Engineer: The target is a putative LexA family transcriptional regulator from unclassified Caudoviricetes, possibly just one domain of it: MQELTQSQQIVLDAIVLLWERQGYPPTQYEIAAETKKSPQATYFTIGILHKKGYIEKHKHKARSIRVMHTNGSENE

The starting antibody Fv, numbered sequentially along each chain, is: VH: QVQLVQSGAEVKKPGSSVKVSCKASGYTFTSHSMHWVRQAPGQGLEWIGYIIPYYDETEYNQNFKDKATITADESTNTAYMELSSLRSEDTAFYFCARARIFPDYWGQGTTVTVSS VL: DIQLTQSPSSLSASVGDRVTMSCKSSQSLSMYDDYITYLAWYQQKPGKAPKLLIYWADILESGVPSRFSGSGSGTDFTLTISSLQPEDIATYYCHQNSPGRTFGGGTKLEIK

Co-folded model of the target and the binder:
Amino acid sequence: MQELTQSQQIVLDAIVLLWERQGYPPTQYEIAAETKKSPQATYFTIGILHKKGYIEKHKHKARSIRVMHTNGSENE
Amino acid sequence: QVQLVQSGAEVKKPGSSVKVSCKASGYTFTSHSMHWVRQAPGQGLEWIGYIIPYYDETEYNQNFKDKATITADESTNTAYMELSSLRSEDTAFYFCARARIFPDYWGQGTTVTVSS
Amino acid sequence: DIQLTQSPSSLSASVGDRVTMSCKSSQSLSMYDDYITYLAWYQQKPGKAPKLLIYWADILESGVPSRFSGSGSGTDFTLTISSLQPEDIATYYCHQNSPGRTFGGGTKLEIK
Repeated sequence: MQELTQSQQIVLDAIVLLWERQGYPPTQYEIAAETKKSPQATYFTIGILHKKGYIEKHKHKARSIRVMHTNGSENE
Repeated sequence: QVQLVQSGAEVKKPGSSVKVSCKASGYTFTSHSMHWVRQAPGQGLEWIGYIIPYYDETEYNQNFKDKATITADESTNTAYMELSSLRSEDTAFYFCARARIFPDYWGQGTTVTVSS
Repeated sequence: DIQLTQSPSSLSASVGDRVTMSCKSSQSLSMYDDYITYLAWYQQKPGKAPKLLIYWADILESGVPSRFSGSGSGTDFTLTISSLQPEDIATYYCHQNSPGRTFGGGTKLEIK
């Protein structure tokens, strides 16, 4: 499993934390607001997380991100 | 390596309180929620509640709102659960568990025994 | 409150058997045409903490043997062990992480 950059880890953590708080998946715009990054940068990073296998998503559906447990913790 | 190490067994009298600790290591403490789950002797698992340390927000099972208080200390990477007004039916094994949506790493458990 | 009902409460099988056990929810746990399903399976051995086996109803946790699989959607879910091994003796719990965060009552698995 490919390691995440710090920026990519921040976005992944935001997805998890927002989901935990609200009880359903966040949108890319909610993630962008949480991480204080542009929606475009967030969309790109979500694409990288998907390619690396840290999330799955359904094209064209809002709130379709789900987190995958990859190799246990982020310290691996 | 992710580890959750809980404080030791407690023997308490009815009416007293107990505070169980859960020290986390091997991951970023604020990137996950921390849940508490109990298991009475010979029984199944019962969710007590959780804290999201990053937001300092808690949620409780309705049955535990007047029983349990969950806190976290980010400076020591430790979550706590305090049980008040202990009764014999609070005798159980208590677990902490971190979660990334679903609980994935669990502490070793802490026995709390309430006897007169 | 979402209730999870597991059956059977106990199960006895031989090494090498295909084993199935059921978890039924009082309300649907699935969203987005069953793409997101708030169900997990845990294995607990006596005196030990539970261990996550399956999440999102059918995704195998890293490090869990491939003989374990989960299936189902909506309200009906199944945990399957394709070829039972001696180390699989445990109690198995389903858990839902939508409103209420409840556990099923467990299925105790024993070797004949």

Analyst: Every structure and every effect on binding here comes from computation, not experiment.

Engineer: Does heavy-chain H32->R undermine what the starting design already does well?

Analyst: No, it is predicted to keep pace. In CDR-H1, the histidine only grazes the target's L17 and E74, while arginine forms salt bridges with D13 and E74 and rests against V16. The charges match but bring no clear gain, so the starting design remains the reference.

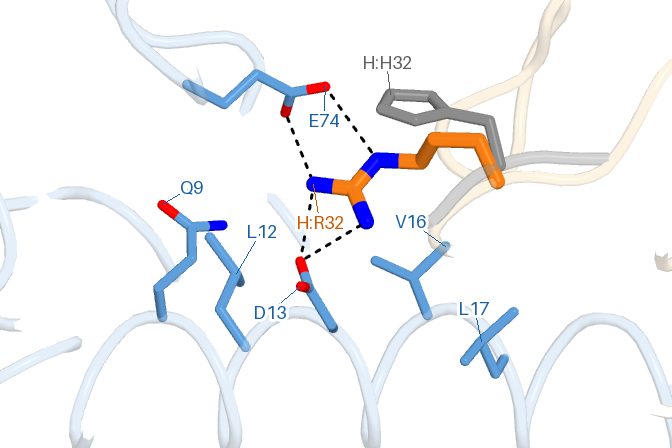
Heavy-chain H32->R near target D13, V16, L17 and E74, with the old side chain gray, the new one orange and target residues blue. These views use one predicted model apiece and draw its polar contacts as dashes; a bond that most other predictions lack is treated as absent in the text.

Engineer: Is the light-chain Y35->W variant a weaker or stronger partner?

Analyst: Apparently neither, in the model. Both CDR-L1 rings lie against the target's E56, K57, H58 and R66. Tryptophan adds contact with S64 and trades hydrogen bonds to the E56 and K57 backbone for one to the S64 backbone. The exchange looks even, and the reference stands.

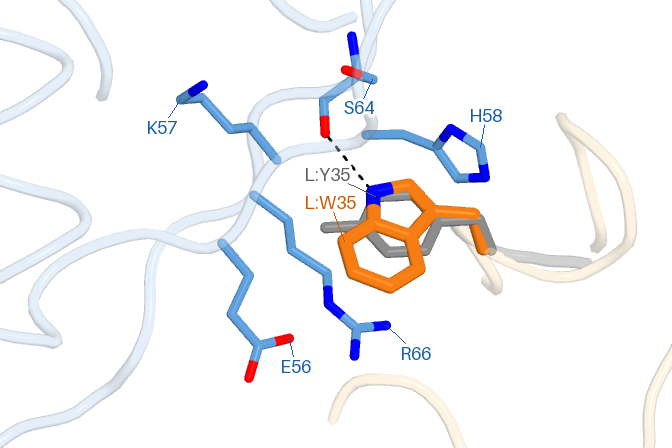
Light-chain Y35->W with target E56, K57, H58, S64 and R66.

Engineer: How would you describe the impact of light-chain I59->V?

Analyst: Negligible, the prediction says. Valine is one carbon smaller but still meets the target's M68 from CDR-L2, so either hydrophobic side chain seems sufficient. The reference is unchanged.

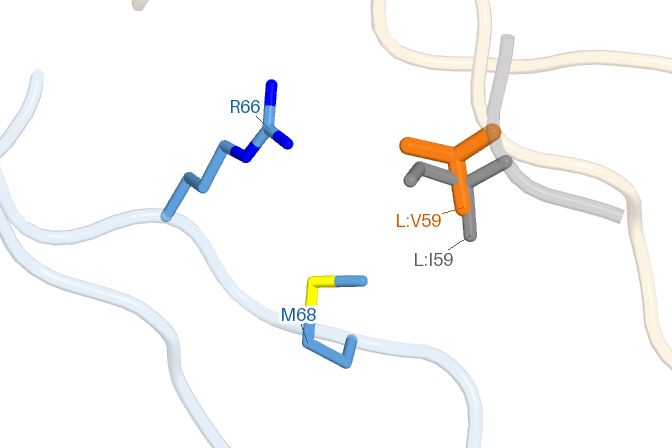
Light-chain I59->V with target R66 and M68.

Engineer: Does light-chain T37->I undermine the reference?

Analyst: No, its computed binding holds level. Neither residue keeps steady contact with the target from this CDR-L1 position, and threonine stays.

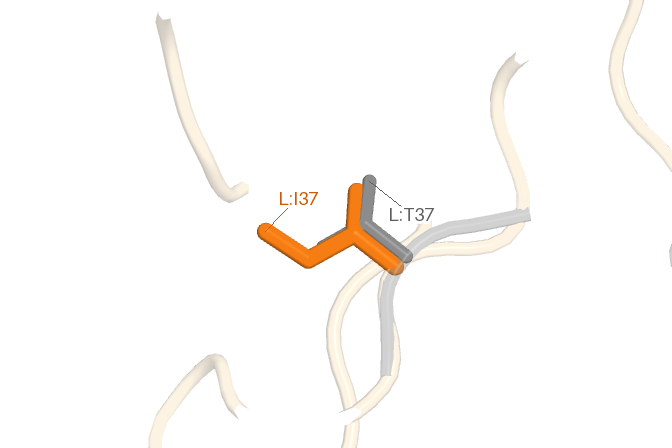
Light-chain T37->I, with no target residue close enough to draw.

Engineer: Is heavy-chain H32->R + Y54->K + Y55->W, together with light-chain I59->V, weaker or stronger?

Analyst: Stronger, it appears from the prediction, and all four mutations enter the reference. In CDR-H2, K54 keeps the tyrosine's contact with the target's L17 and adds a salt bridge to E34. W55 retains contacts with L17, R21 and E34, including the hydrogen bond to E34, and also reaches L18. R32 pairs with the target's D13, and V59 still meets M68. Those last two mutations were neutral alone, which points toward CDR-H2, but no single change can take the credit.

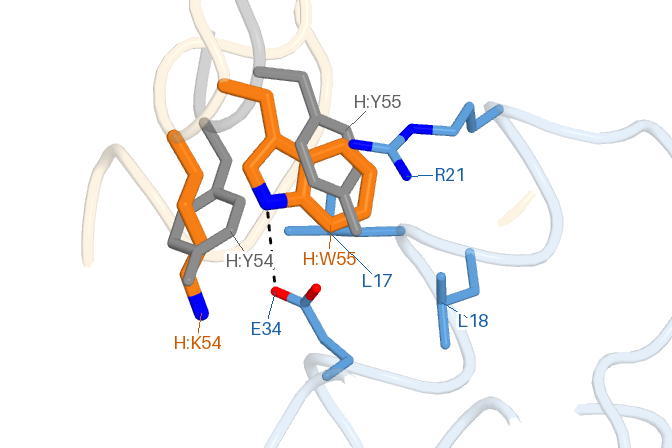
Heavy-chain Y54->K + Y55->W with target L17, L18, R21 and E34.

Engineer: What is the impact of heavy-chain I101->N?

Analyst: Negative, most likely, by the model. This CDR-H3 isoleucine nestles against the target's V16, W19 and V67. Asparagine loses all three, leaving only a hydrogen bond from its backbone to E20. A polar amide probably suits that hydrophobic patch poorly, so I101 stays.

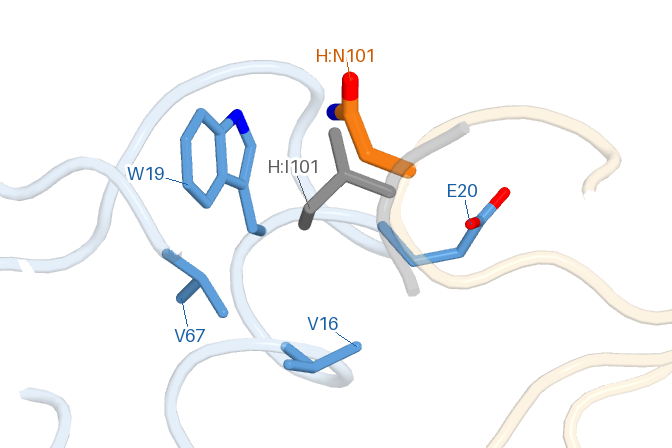
Heavy-chain I101->N with target V16, W19, E20 and V67.

Engineer: Does heavy-chain G26->Y + E57->K, with light-chain D33->Y + W56->R, undermine the reference?

Analyst: Yes, it is predicted to do so severely, and the candidate is dropped. The model cannot place it reliably, so only the old contacts offer clues. Heavy-chain E57 pairs with the target's R21, which lysine might repel. Light-chain W56 lies against the target's W19 and R66 and hydrogen-bonds to the V67 backbone, so arginine would remove a ring and bring like charges together. Heavy-chain G26 and light-chain D33 only brush the target. The blame cannot be pinned on one mutation.

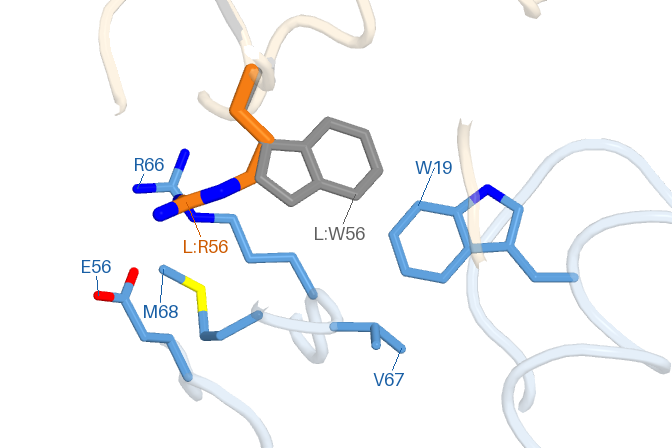
Light-chain W56->R, laid onto the earlier design's pose, with target W19, E56, R66, V67 and M68.

Engineer: Is heavy-chain G26->A a weaker or stronger partner?

Analyst: Neither, as modelled. The CDR-H1 glycine skims the target's E76, and alanine makes no lasting contact. Little seems to be at stake, and the reference keeps glycine.

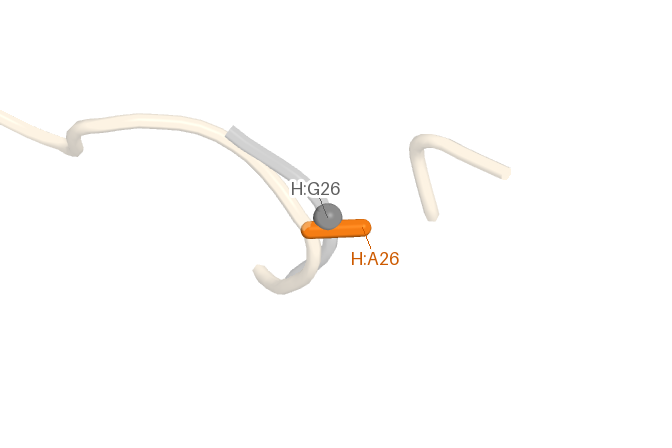
Heavy-chain G26->A, with no target residue near enough to show.

Engineer: How would you describe the impact of light-chain S62->L?

Analyst: Most likely negligible for predicted binding. The CDR-L2 serine hydrogen-bonds to the target's N71, whereas leucine leans on H69 instead. Losing that bond has no evident net cost, but serine stays.

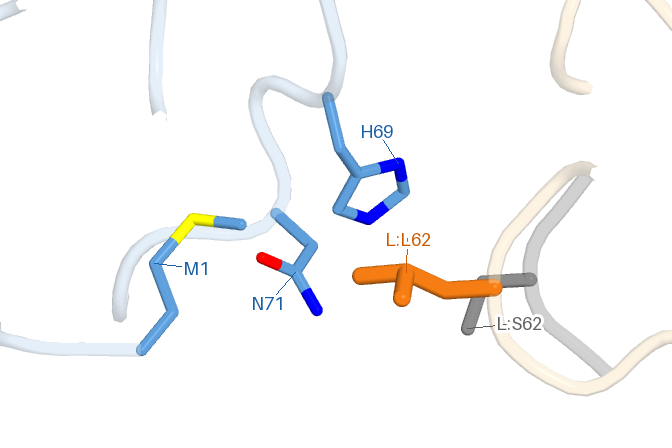
Light-chain S62->L with target M1, H69 and N71.

Engineer: Does heavy-chain W55->L undermine what the reference does well?

Analyst: Yes, the predicted loss is large. Leucine holds only the target's R21, giving up L17, L18 and E34 along with the hydrogen bond. Tyrosine and tryptophan both offer a broad ring and a hydrogen-bond donor, so hydrophobicity alone seems insufficient here. W55 stays.

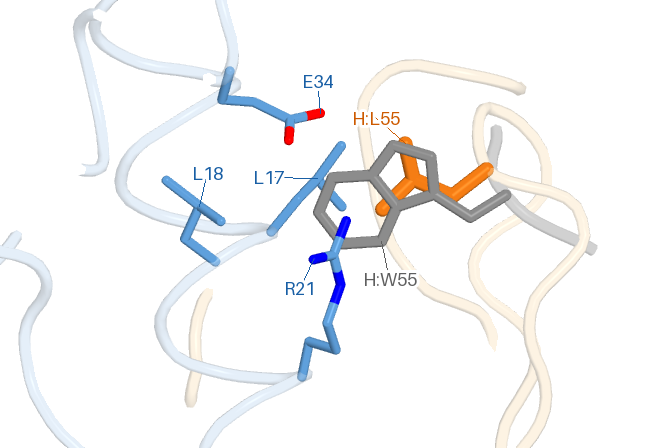
Heavy-chain W55->L with target L17, L18, R21 and E34.

Engineer: Is light-chain S62->R weaker or stronger?

Analyst: Apparently neither, by computation. Like leucine, arginine leaves the target's N71 for H69. Small polar, hydrophobic and charged residues all fare alike, suggesting a tolerant position. The reference is unchanged.

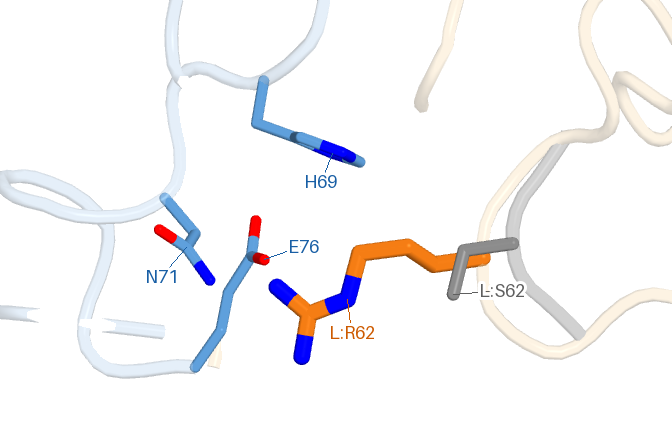
Light-chain S62->R with target H69, N71 and E76.

Engineer: What impact does heavy-chain T30->F have?

Analyst: A negligible one is expected. Both residues scarcely reach the target's L17 from CDR-H1, so the ring finds little to cover. Threonine stays.

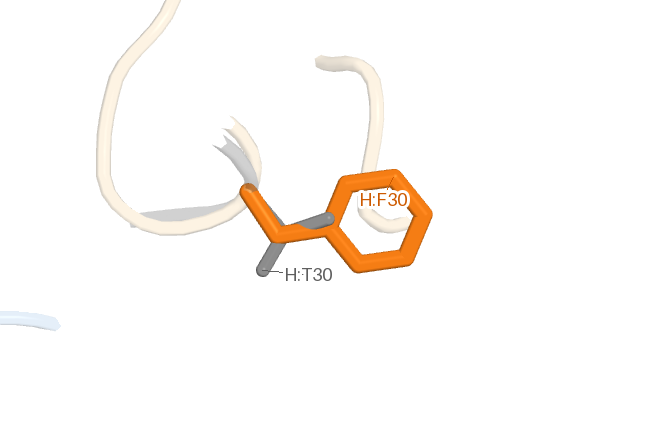
Heavy-chain T30->F, with no target residue within drawing distance.

Engineer: Does light-chain Y35->W undermine the present reference?

Analyst: No, it is predicted to build on it, and W35 is carried forward. Both rings cover the target's E56, K57, H58, S64 and R66, and the hydrogen bonding again shifts from the E56 and K57 backbone to that of S64. These contacts do not explain why a previously neutral mutation now helps. Its value may depend on the rest of the design.

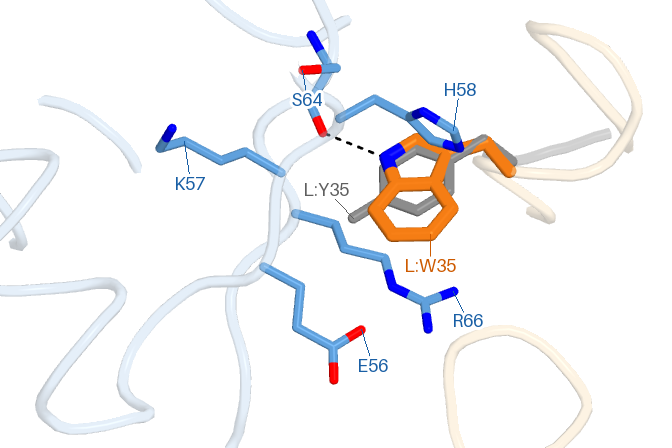
Light-chain Y35->W beside target E56, K57, H58, S64 and R66.

Engineer: Is light-chain Y38->T a weaker or stronger partner?

Analyst: Stronger, the model indicates, and it becomes the reference. In CDR-L1, threonine keeps contact with the target's W19 but loses the tyrosine's hydrogen bond to the G23 backbone. Light-chain S98 now bonds to that backbone, and light-chain D33 forms a salt bridge with the target's K61. The smaller residue may let the neighboring loops settle more favorably.

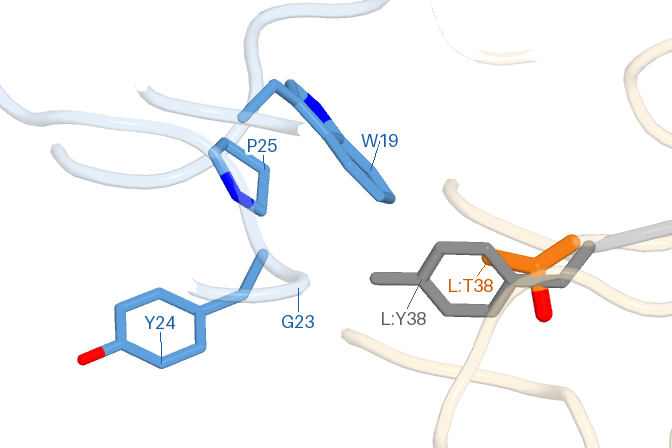
Light-chain Y38->T with target W19, G23, Y24 and P25.

Engineer: How would you describe the impact of heavy-chain R32->H + W55->Y, with light-chain W35->Y + T38->Y?

Analyst: Strongly negative, according to the prediction, so the reference stands. H32 gives up the salt bridges to the target's D13 and E74, and heavy-chain Y55 no longer reaches L18. Y35 hydrogen-bonds to the target's K57 backbone instead of S64. Y38 regains its bond to G23, while light-chain D33 loses K61. The four reversions matter collectively, and the remaining heavy-chain K54 and light-chain V59 cannot sustain the gain by themselves.

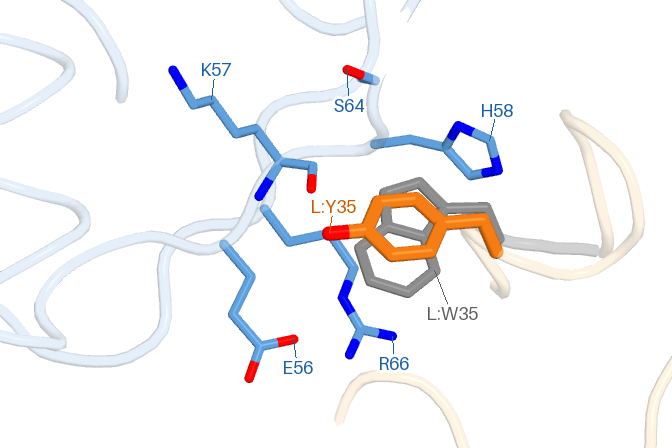
Light-chain W35->Y with target E56, K57, H58, S64 and R66.

Engineer: Which design comes out best overall?

Analyst: The one with heavy-chain H32->R + Y54->K + Y55->W and light-chain Y35->W + Y38->T + I59->V. It has a confidently modelled interface and far better predicted binding than the start: VH: QVQLVQSGAEVKKPGSSVKVSCKASGYTFTSRSMHWVRQAPGQGLEWIGYIIPKWDETEYNQNFKDKATITADESTNTAYMELSSLRSEDTAFYFCARARIFPDYWGQGTTVTVSS VL: DIQLTQSPSSLSASVGDRVTMSCKSSQSLSMYDDWITTLAWYQQKPGKAPKLLIYWADVLESGVPSRFSGSGSGTDFTLTISSLQPEDIATYYCHQNSPGRTFGGGTKLEIK

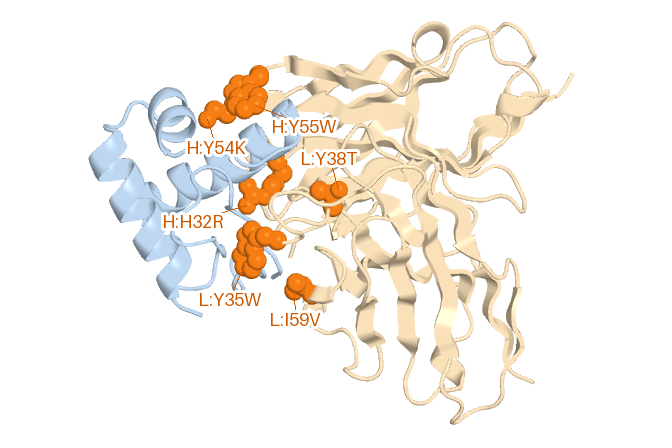
The whole final complex, with the target pale blue, the binder pale orange and side chains that differ from the start as orange spheres.

Engineer: What does this target want from a binder?

Analyst: The predictions favor hydrophobic coverage bordered by matching charges. The clearest preferences are in the heavy chain: a hydrogen-bonding aromatic at 55 over the target's L17, L18, R21 and E34, and a hydrophobic residue at 101 against W19 and V67. Around them, heavy-chain R32, R100 and K54 meet the acidic D13, E74 and E34, and heavy-chain E57 pairs with R21. Heavy-chain S33 and H35 hydrogen-bond to the target's E20. None of these polar contacts is shown to help on its own.

In the light chain, the predictions favor tryptophan at 35 along the target's E56 to H58, S64 and R66, at least alongside the other mutations. They also favor a small threonine at 38 beside W19. Light-chain W56 stays against the target's W19 and R66, and either isoleucine or valine at 59 serves for M68.

They argue against leucine at heavy-chain 55 and asparagine at heavy-chain 101. Less certainly, they discourage placing positive charges opposite the target's R21 and R66. The single mutations tried at heavy-chain 26 and 30 and light-chain 37 and 62 offer no predicted gain.